User: The target is a C-type lectin domain-containing protein from Eupercaria, possibly just one domain of it.

Target sequence: MENGTMQTHHFVPFYCFSLTAVEVKKTWEGALEYCRETHTDLTTLQSDTEQLLTLSEIRHDHITGRVWIGLRFLGDHWLWVNGDPMVYENWRQGDQEHQCPLRKRCGALTKEGHWENWDCGEELHFISLAMRTV

Starting nanobody, numbered sequentially: QVQLQESGGGLVQAGGSLRLSCAASGNTSSIKVMGWYRQAPGKEREFVAGIIIDGGTFYADSVKGRFTISRDNAKNTVYLQMNSLKPEDTAVYYCAVILRLGGSPYDYKMYWGQGTQVTVSS

Folding the sequences together gives this model.
């Protein structure tokens, strides 16, 4: 079946998913709908390595600005919309707005790699995460 | 297969500098990222710095302003210039490359070097 999936004791980890920078611009909600209509989701970021992989997909000429990721403030906390745990953070250093956001409430990723609280109604490119199916 | 050969580690006093090198050989055409990770005794391996092919650099916050990653495109060699070293930088430093693979189910594959020891004495 799957060969080379990530295992705890070998030096060559594999990632069983695909990251795609989607080249159409959508509002945050529009981006989420787009991903889910194709059985994907807005991406999550669980480590510096995943952050680096995501940056590798957006740092080229046709993506000129920040992109949507699956980060949303709902209730009283930020969460990954796909249900992944909040075990990694990369907010811009010195940014305190994200701790108690009065407006905006959607997460975007800059080309420098920082997360920003951003206006959910703006149309941005976005990163989809596709999980491999068996 | 990709093979990684690291060099440049050693013992240095706090405030000093070291330059690490890592040469990649073998099937290098699919390399998308080259970078450095480190592992201190009793701690998990952590990211240090990466260079994205044609996409610039990315640094862990703990090393920004002190470390510089660079690449010699012709030789598939990545360098880590480490300045203003602190005892907390003591670790085994691992070169890593990430390949973007085609085909399901594998999209990325990561290769590691054997590591080089950096010891920063106070």
């Amino acid at each position: 079946m799957e060969n080379g999936t990530m295992q705890t004791h070998h030096f060559v980890p594999f990632y069983c998913f695909s990251l795609t920078a989607v080249e159409v611009k959508k509002t945050w909600e529009g981006a989420l709908e787009y991903c889910r209509e194709t059985h994907t989701d807005l991406t999550t970021l669980q480590s510096d390595t995943e952050q680096l992989l995501t940056l590798s997909e957006i740092r080229h000429d046709h993506i000129t600005g920040r992109v949507w990721i699956g980060l949303r403030f709902l209730g009283d906390h930020w969460l990954w919309v796909n249900g992944d745990p909040m075990v990694y953070e990369n907010w811009r250093q010195g940014d305190q707005e994200h701790q108690c956001p009065l407006r905006k409430r959607c997460g975007a990723l800059t080309k420098e790699g920082h997360w920003e609280n951003w206006d959910c109604g703006e149309e941005l490119h976005f990163i989809s995460l596709a999980m491999r199916t068996v | 297969q990709v093979q990684l050969q690291e060099s440049g580690g050693g013992l240095v006093q706090a405030g000093g500098s070291l330059r690490l090198s890592c040469a990649a050989s073998g099937n290098t055409s699919s390399i998308k990222v080259m970078g450095w990770y480190r592992q201190a005794p009793g701690k998990e391996r952590e990211f240090v710095a990466g260079i994205i092919i044609d996409g610039g650099t990315f640094y862990a916050d703990s090393v920004k302003g002190r470390f510089t990653i660079s690449r010699d495109n012709a030789k598939n060699t990545v360098y880590l210039q480490m300045n203003s070293l602190k005892p907390e930088d003591t670790a085994v430093y691992y070169c890593a490359v990430i390949l973007r693979l085609g085909g399901s189910p594998y999209d990325y594959k990561m290769y590691w070097g054997q590591g080089t020891q950096v010891t920063v004495s106070s």

Expert: All structures and binding outcomes here are computed rather than measured, so they may be mistaken.

User: What happens in the first trial, G55Y/Y106V?

Expert: The calculation has no real preference, so the starting design remains the incumbent. In CDR2, binder Gly55 gives up a backbone hydrogen bond to target Arg59, while Tyr55 rests against target Leu55 and Arg59. In CDR3, Tyr106 lies on target Phe14 and Cys16, whereas Val106 meets Glu57 and bonds backbone to backbone with Leu19. The pose shifts, and gains and losses may cancel.

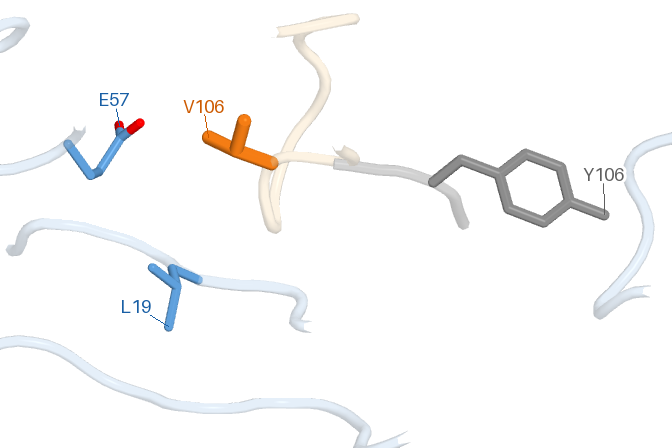
Y106V near target Leu19 and Glu57, with the old binder laid onto the new pose, the old side chain gray, the new one orange and target residues blue. Each close-up shows one of several predicted models, with close polar atoms joined by dashes; the discussion ignores those that don't recur across predictions.

User: How does T57I/R100N/Y106F/Y108L fare?

Expert: It is strongly disfavored by the calculation, and no reliable pose emerges. In the incumbent, binder Arg100 forms a salt bridge with target Glu57. Binder Tyr108 hydrogen-bonds to that same glutamate, pairs its backbone with target Tyr15, and packs against Tyr15, Leu19 and Leu53. Asparagine lacks the charge and leucine the hydroxyl, so losing both links to Glu57 is a plausible cause, though four replacements cannot be separated.

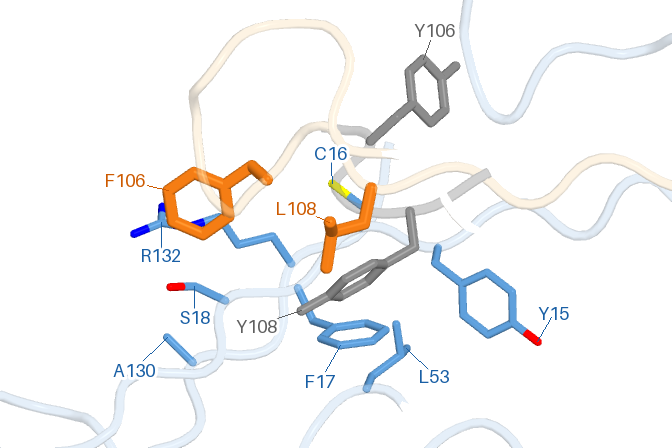
Y108L and Y106F with target Tyr15, Cys16, Phe17, Ser18 and Leu53.

User: And I98L/Y108M?

Expert: The calculation disfavors this heavily too, again without a dependable pose. Binder Ile98 and Tyr108, both in CDR3, normally share target Leu53. The replacements stay hydrophobic, but leucine branches differently and methionine has neither ring nor hydroxyl, suggesting that hydrophobicity alone is insufficient here.

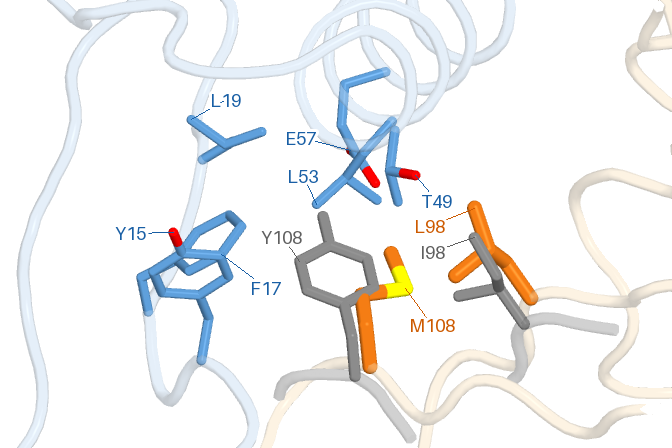
Y108M and I98L with target Tyr15, Phe17, Leu19, Thr49, Leu53 and Glu57.

User: What about K32P/G55R/Y106F/D107T?

Expert: This trial is disfavored. In CDR1, Lys32 packs against target Ser56, which Pro32 only grazes. Binder Arg55 finds no lasting partner, and the bond from Gly55 to target Arg59 is gone. CDR3 gains hydrogen bonds, from Phe106 to the backbone of target Leu19 and from Thr107 to target Ser18. But in the shifted pose, binder Ile52 and Phe58 lose some packing around the target helix, which may outweigh those gains.

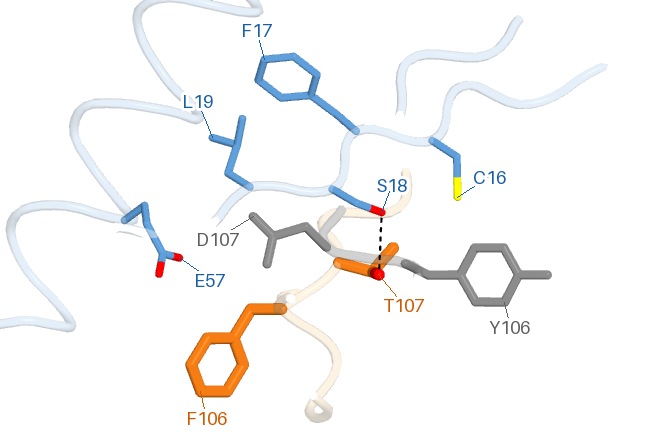
Y106F and D107T with target Cys16, Phe17, Ser18, Leu19 and Glu57, the old binder laid onto the new pose.

User: What does I52L/F58L do in CDR2?

Expert: The calculation favors it, and it becomes the incumbent. Binder Leu52 keeps the isoleucine's contacts with target Leu52, Leu55 and Ser56, but leaves Arg59. Binder Leu58 holds target Gln51 and Leu52 as the phenylalanine did, trading Leu55 for Asp48. As the pose adjusts, binder Asp54 forms a salt bridge with target Arg59 while the Gly55 bond disappears, and binder Tyr108 reaches target Phe17. The leucines may seat the loop better on the helix, though neither can be credited alone.

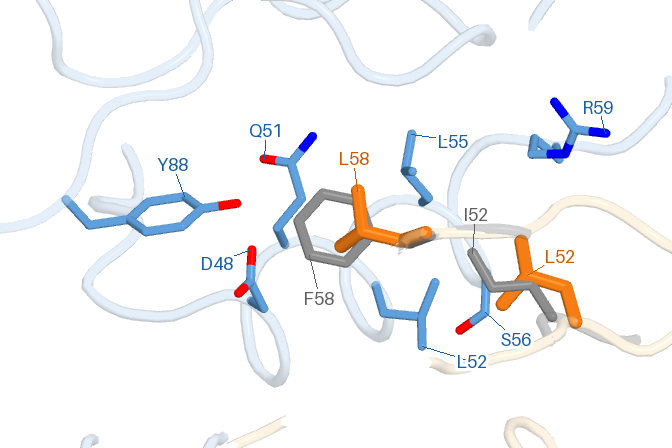
F58L and I52L with target Asp48, Gln51, Leu52, Leu55, Ser56 and Arg59, the old binder laid onto the new pose.

User: How does G56Q/Y106L compare with that incumbent?

Expert: They come out about level, and the incumbent stays. Binder Gly56 hardly reaches target Arg59, while Gln56 hydrogen-bonds to it and to the backbone of target Lys111 and Glu112. Binder Tyr106 now only brushes the target strand from Phe17 to Leu19, and Leu106 has no stable contact. The added bonds bring no net predicted gain, perhaps because they replace bonds to water.

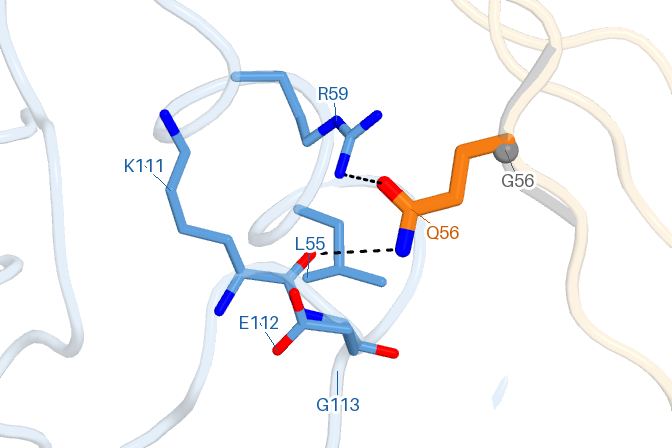
G56Q with target Leu55, Arg59, Lys111, Glu112 and Gly113.

User: Next is V33P/P105A/Y106F/Y111W.

Expert: It is neither favored nor disfavored, so nothing carries forward. Binder Val33 touches target Leu52 and Leu53, whereas Pro33 touches Leu52 and Ser56. Ala105 loosens the proline's contact with target Ser18, Phe106 remains peripheral, and Trp111 loses the tyrosine's contact with target Gln7. Binder Lys32 also loses a salt bridge it makes to target Glu57 in the incumbent. These contacts appear expendable, or are offset as binder Leu52 reaches target Arg59.

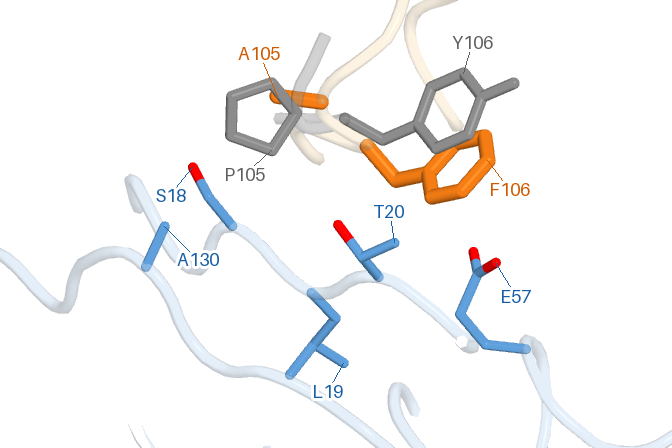
Y106F and P105A with target Ser18, Leu19, Thr20, Glu57 and Ala130.

User: What comes of G50S/L52Y/D54N/L58A?

Expert: By the calculation it is sharply disfavored, with no trustworthy pose. Tyrosine adds bulk where binder Leu52 fits against the helix, and alanine removes most of the Leu58 side chain that covers target Asp48, Gln51 and Leu52. Asn54 also lacks the charge that pairs with target Arg59. Any of these, or Ser50, could contribute.

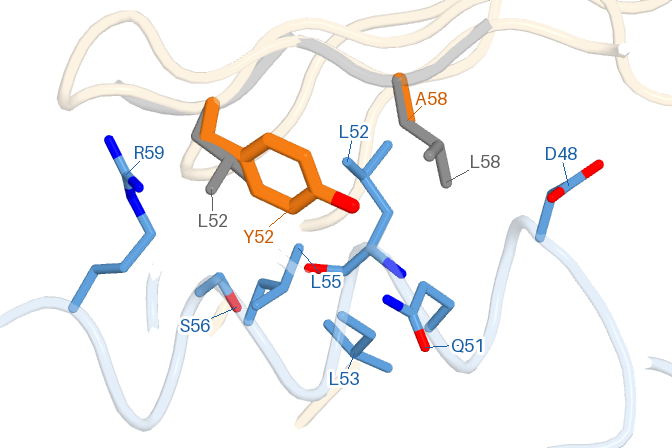
L52Y and L58A with target Asp48, Gln51, Leu52, Leu55, Ser56 and Arg59, the variant laid onto the earlier design's pose.

User: And G50Y/R100K?

Expert: This pair is strongly disfavored and cannot be placed with confidence. Binder Gly50 just brushes target Leu52, so a tyrosine may find no room. Lys100 keeps a positive charge, but its shorter side chain may not reproduce the arginine's salt bridge to target Glu57.

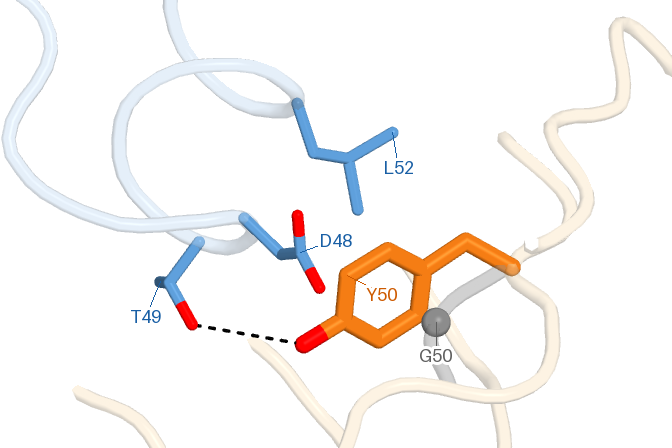
G50Y with target Asp48, Thr49 and Leu52.

User: How about G50Y/L52P/L58R/R100T?

Expert: The calculation disfavors it by a wide margin and settles on no convincing pose. Besides the possible crowding at binder position 50, proline constrains the CDR2 backbone, and Arg58 puts a charge where leucine packs against target Leu52. Thr100 cannot form a salt bridge with target Glu57. There are too many possible causes to choose one.

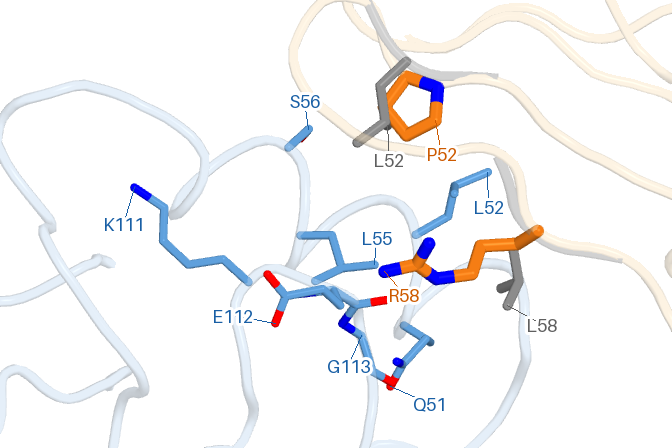
L58R and L52P with target Gln51, Leu52, Leu55, Ser56, Lys111 and Glu112, the variant laid onto the earlier design's pose.

User: What is the outcome for G26L/G56R?

Expert: There is essentially no change, and the incumbent is kept. Binder position 26 in CDR1 has no lasting target contact either way. Unlike the glycine, Arg56 packs on target Leu55 and hydrogen-bonds to the backbone of Leu55, Ile58 and Lys111. However, the pose moves and binder Asp54 loses its salt bridge to target Arg59, which may cancel the benefit.

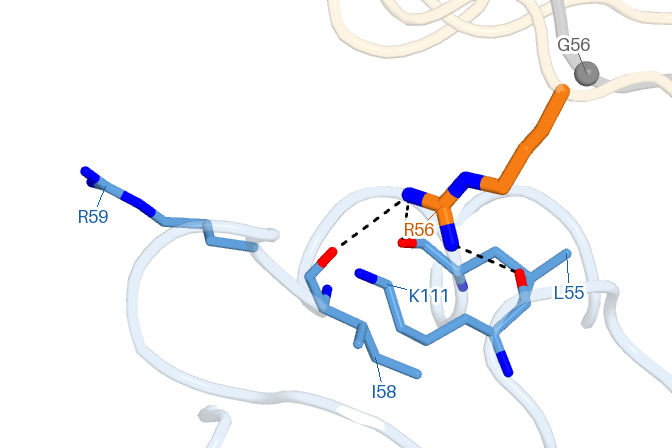
G56R with target Leu55, Ile58, Arg59 and Lys111.

User: What about K32E/L52I?

Expert: The incumbent is preferred, as the calculation disfavors this pair. Binder Lys32 packs on target Ser56 and pairs with Glu57, while Glu32 loses both and hydrogen-bonds to target His60 instead. Binder Ile52 touches the same residues as the leucine. Placing a negative charge near target Glu57 is a plausible cost, but the return to isoleucine may matter too.

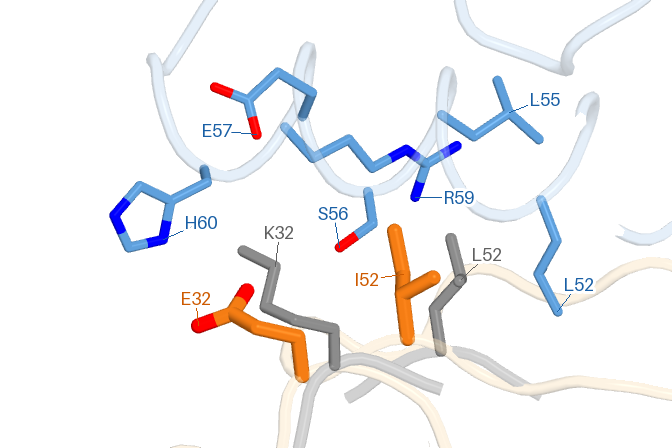
L52I and K32E with target Leu52, Leu55, Ser56, Glu57, Arg59 and His60.

User: How does V33I/G56F/P105R/D107I do?

Expert: It is favored by the calculation and takes over as the incumbent. Where binder Gly56 offered almost nothing, Phe56 lies against target Leu52, Leu55, Arg59 and Glu112. Ile107 exchanges the aspartate's hydrogen bond to target Ser18 for packing on Phe14 and Arg132. Ile33 keeps the valine's partners, and Arg105 leaves target Ser18 to skim Arg132. In the shifted pose, binder Tyr108 regains its backbone bond with target Tyr15. Added nonpolar burial is a reasonable explanation, though no replacement is tested alone.

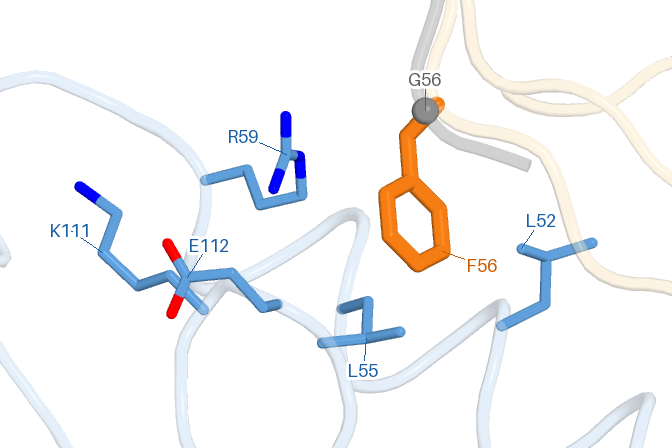
G56F with target Leu52, Leu55, Arg59, Lys111 and Glu112.

User: And I33T/D54P/F56S/Y108H?

Expert: The calculation disfavors this one strongly. Binder Thr33 loses target Leu53, and Pro54 drops the salt bridge to target Arg59. Ser56 hydrogen-bonds to that arginine but surrenders the phenylalanine's packing. Binder His108 still bonds to target Glu57 and touches Leu53, yet no longer packs on Phe17 or Leu19, and its backbone bond to Tyr15 gives way to a bond with the Phe17 backbone. Polar contacts apparently cannot make up for these combined losses.

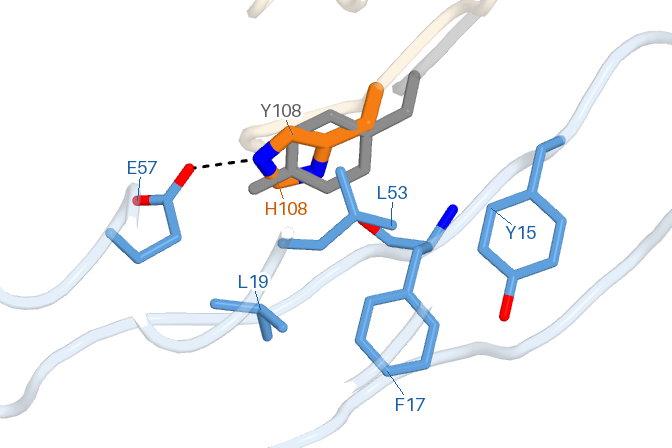
Y108H with target Tyr15, Phe17, Leu19, Leu53 and Glu57.

User: What happens with L52W/Y108F?

Expert: It is also heavily disfavored. Binder Trp52 hydrogen-bonds to target Ser56 but loses target Leu52 and Leu55. Phe108 keeps the backbone bond to target Tyr15 and the contact with Leu53, but has no hydroxyl for Glu57 and leaves Phe17 and Leu19. The pose shifts, and binder Lys32 loses target Ser56 and Glu57. New salt bridges from binder Arg105 to target Glu57 and Asp61 do not appear to compensate.

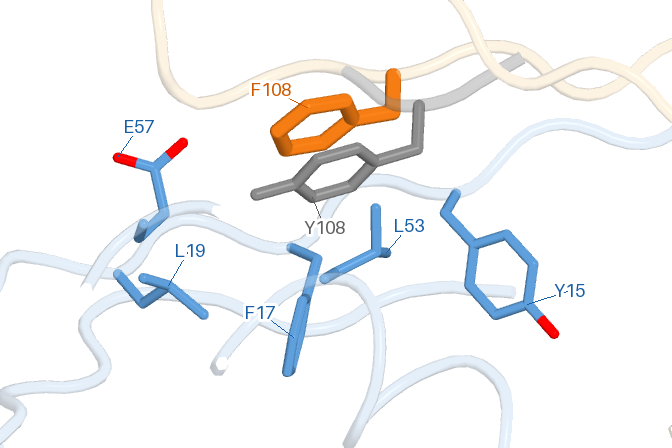
Y108F with target Tyr15, Phe17, Leu19, Leu53 and Glu57.

User: Which design is best overall?

Expert: The one carrying I52L/F58L and V33I/G56F/P105R/D107I. The calculation favors it greatly over the start and models its interface with confidence.

Final sequence: QVQLQESGGGLVQAGGSLRLSCAASGNTSSIKIMGWYRQAPGKEREFVAGILIDGFTLYADSVKGRFTISRDNAKNTVYLQMNSLKPEDTAVYYCAVILRLGGSRYIYKMYWGQGTQVTVSS

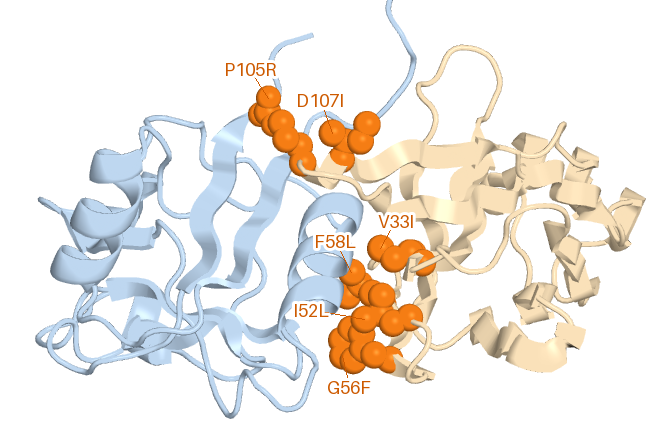
The whole final complex, with the target pale blue, the binder pale orange and side chains that differ from the start as orange spheres.

User: What does this target want from a binder?

Expert: The predictions favor close nonpolar packing on the target helix from Asp48 to Glu57, especially Leu52, Leu53 and Leu55. The binder supplies medium aliphatic side chains at Ile33, Leu52, Leu58 and Ile98, and aromatic ones at Phe56 and framework Phe47, while framework Tyr37 hydrogen-bonds to target Thr49. Binder Ile107 extends the packing to target Phe14 and Arg132.

They also favor complementary charges: binder Lys32 and Arg100 for target Glu57, and binder Asp54 for target Arg59. Binder Tyr108 appears central, with its ring against target Phe17, Leu19 and Leu53, its hydroxyl available to Glu57 and its backbone paired with Tyr15. Binder position 106 seems tolerant.

The predictions argue against replacing binder Tyr108 or Arg100, enlarging Gly50, putting a large aromatic or proline at 52, or making 32 acidic, although each of these was tried only alongside other replacements. Across these trials, they favor keeping nonpolar packing over trading it for extra hydrogen bonds.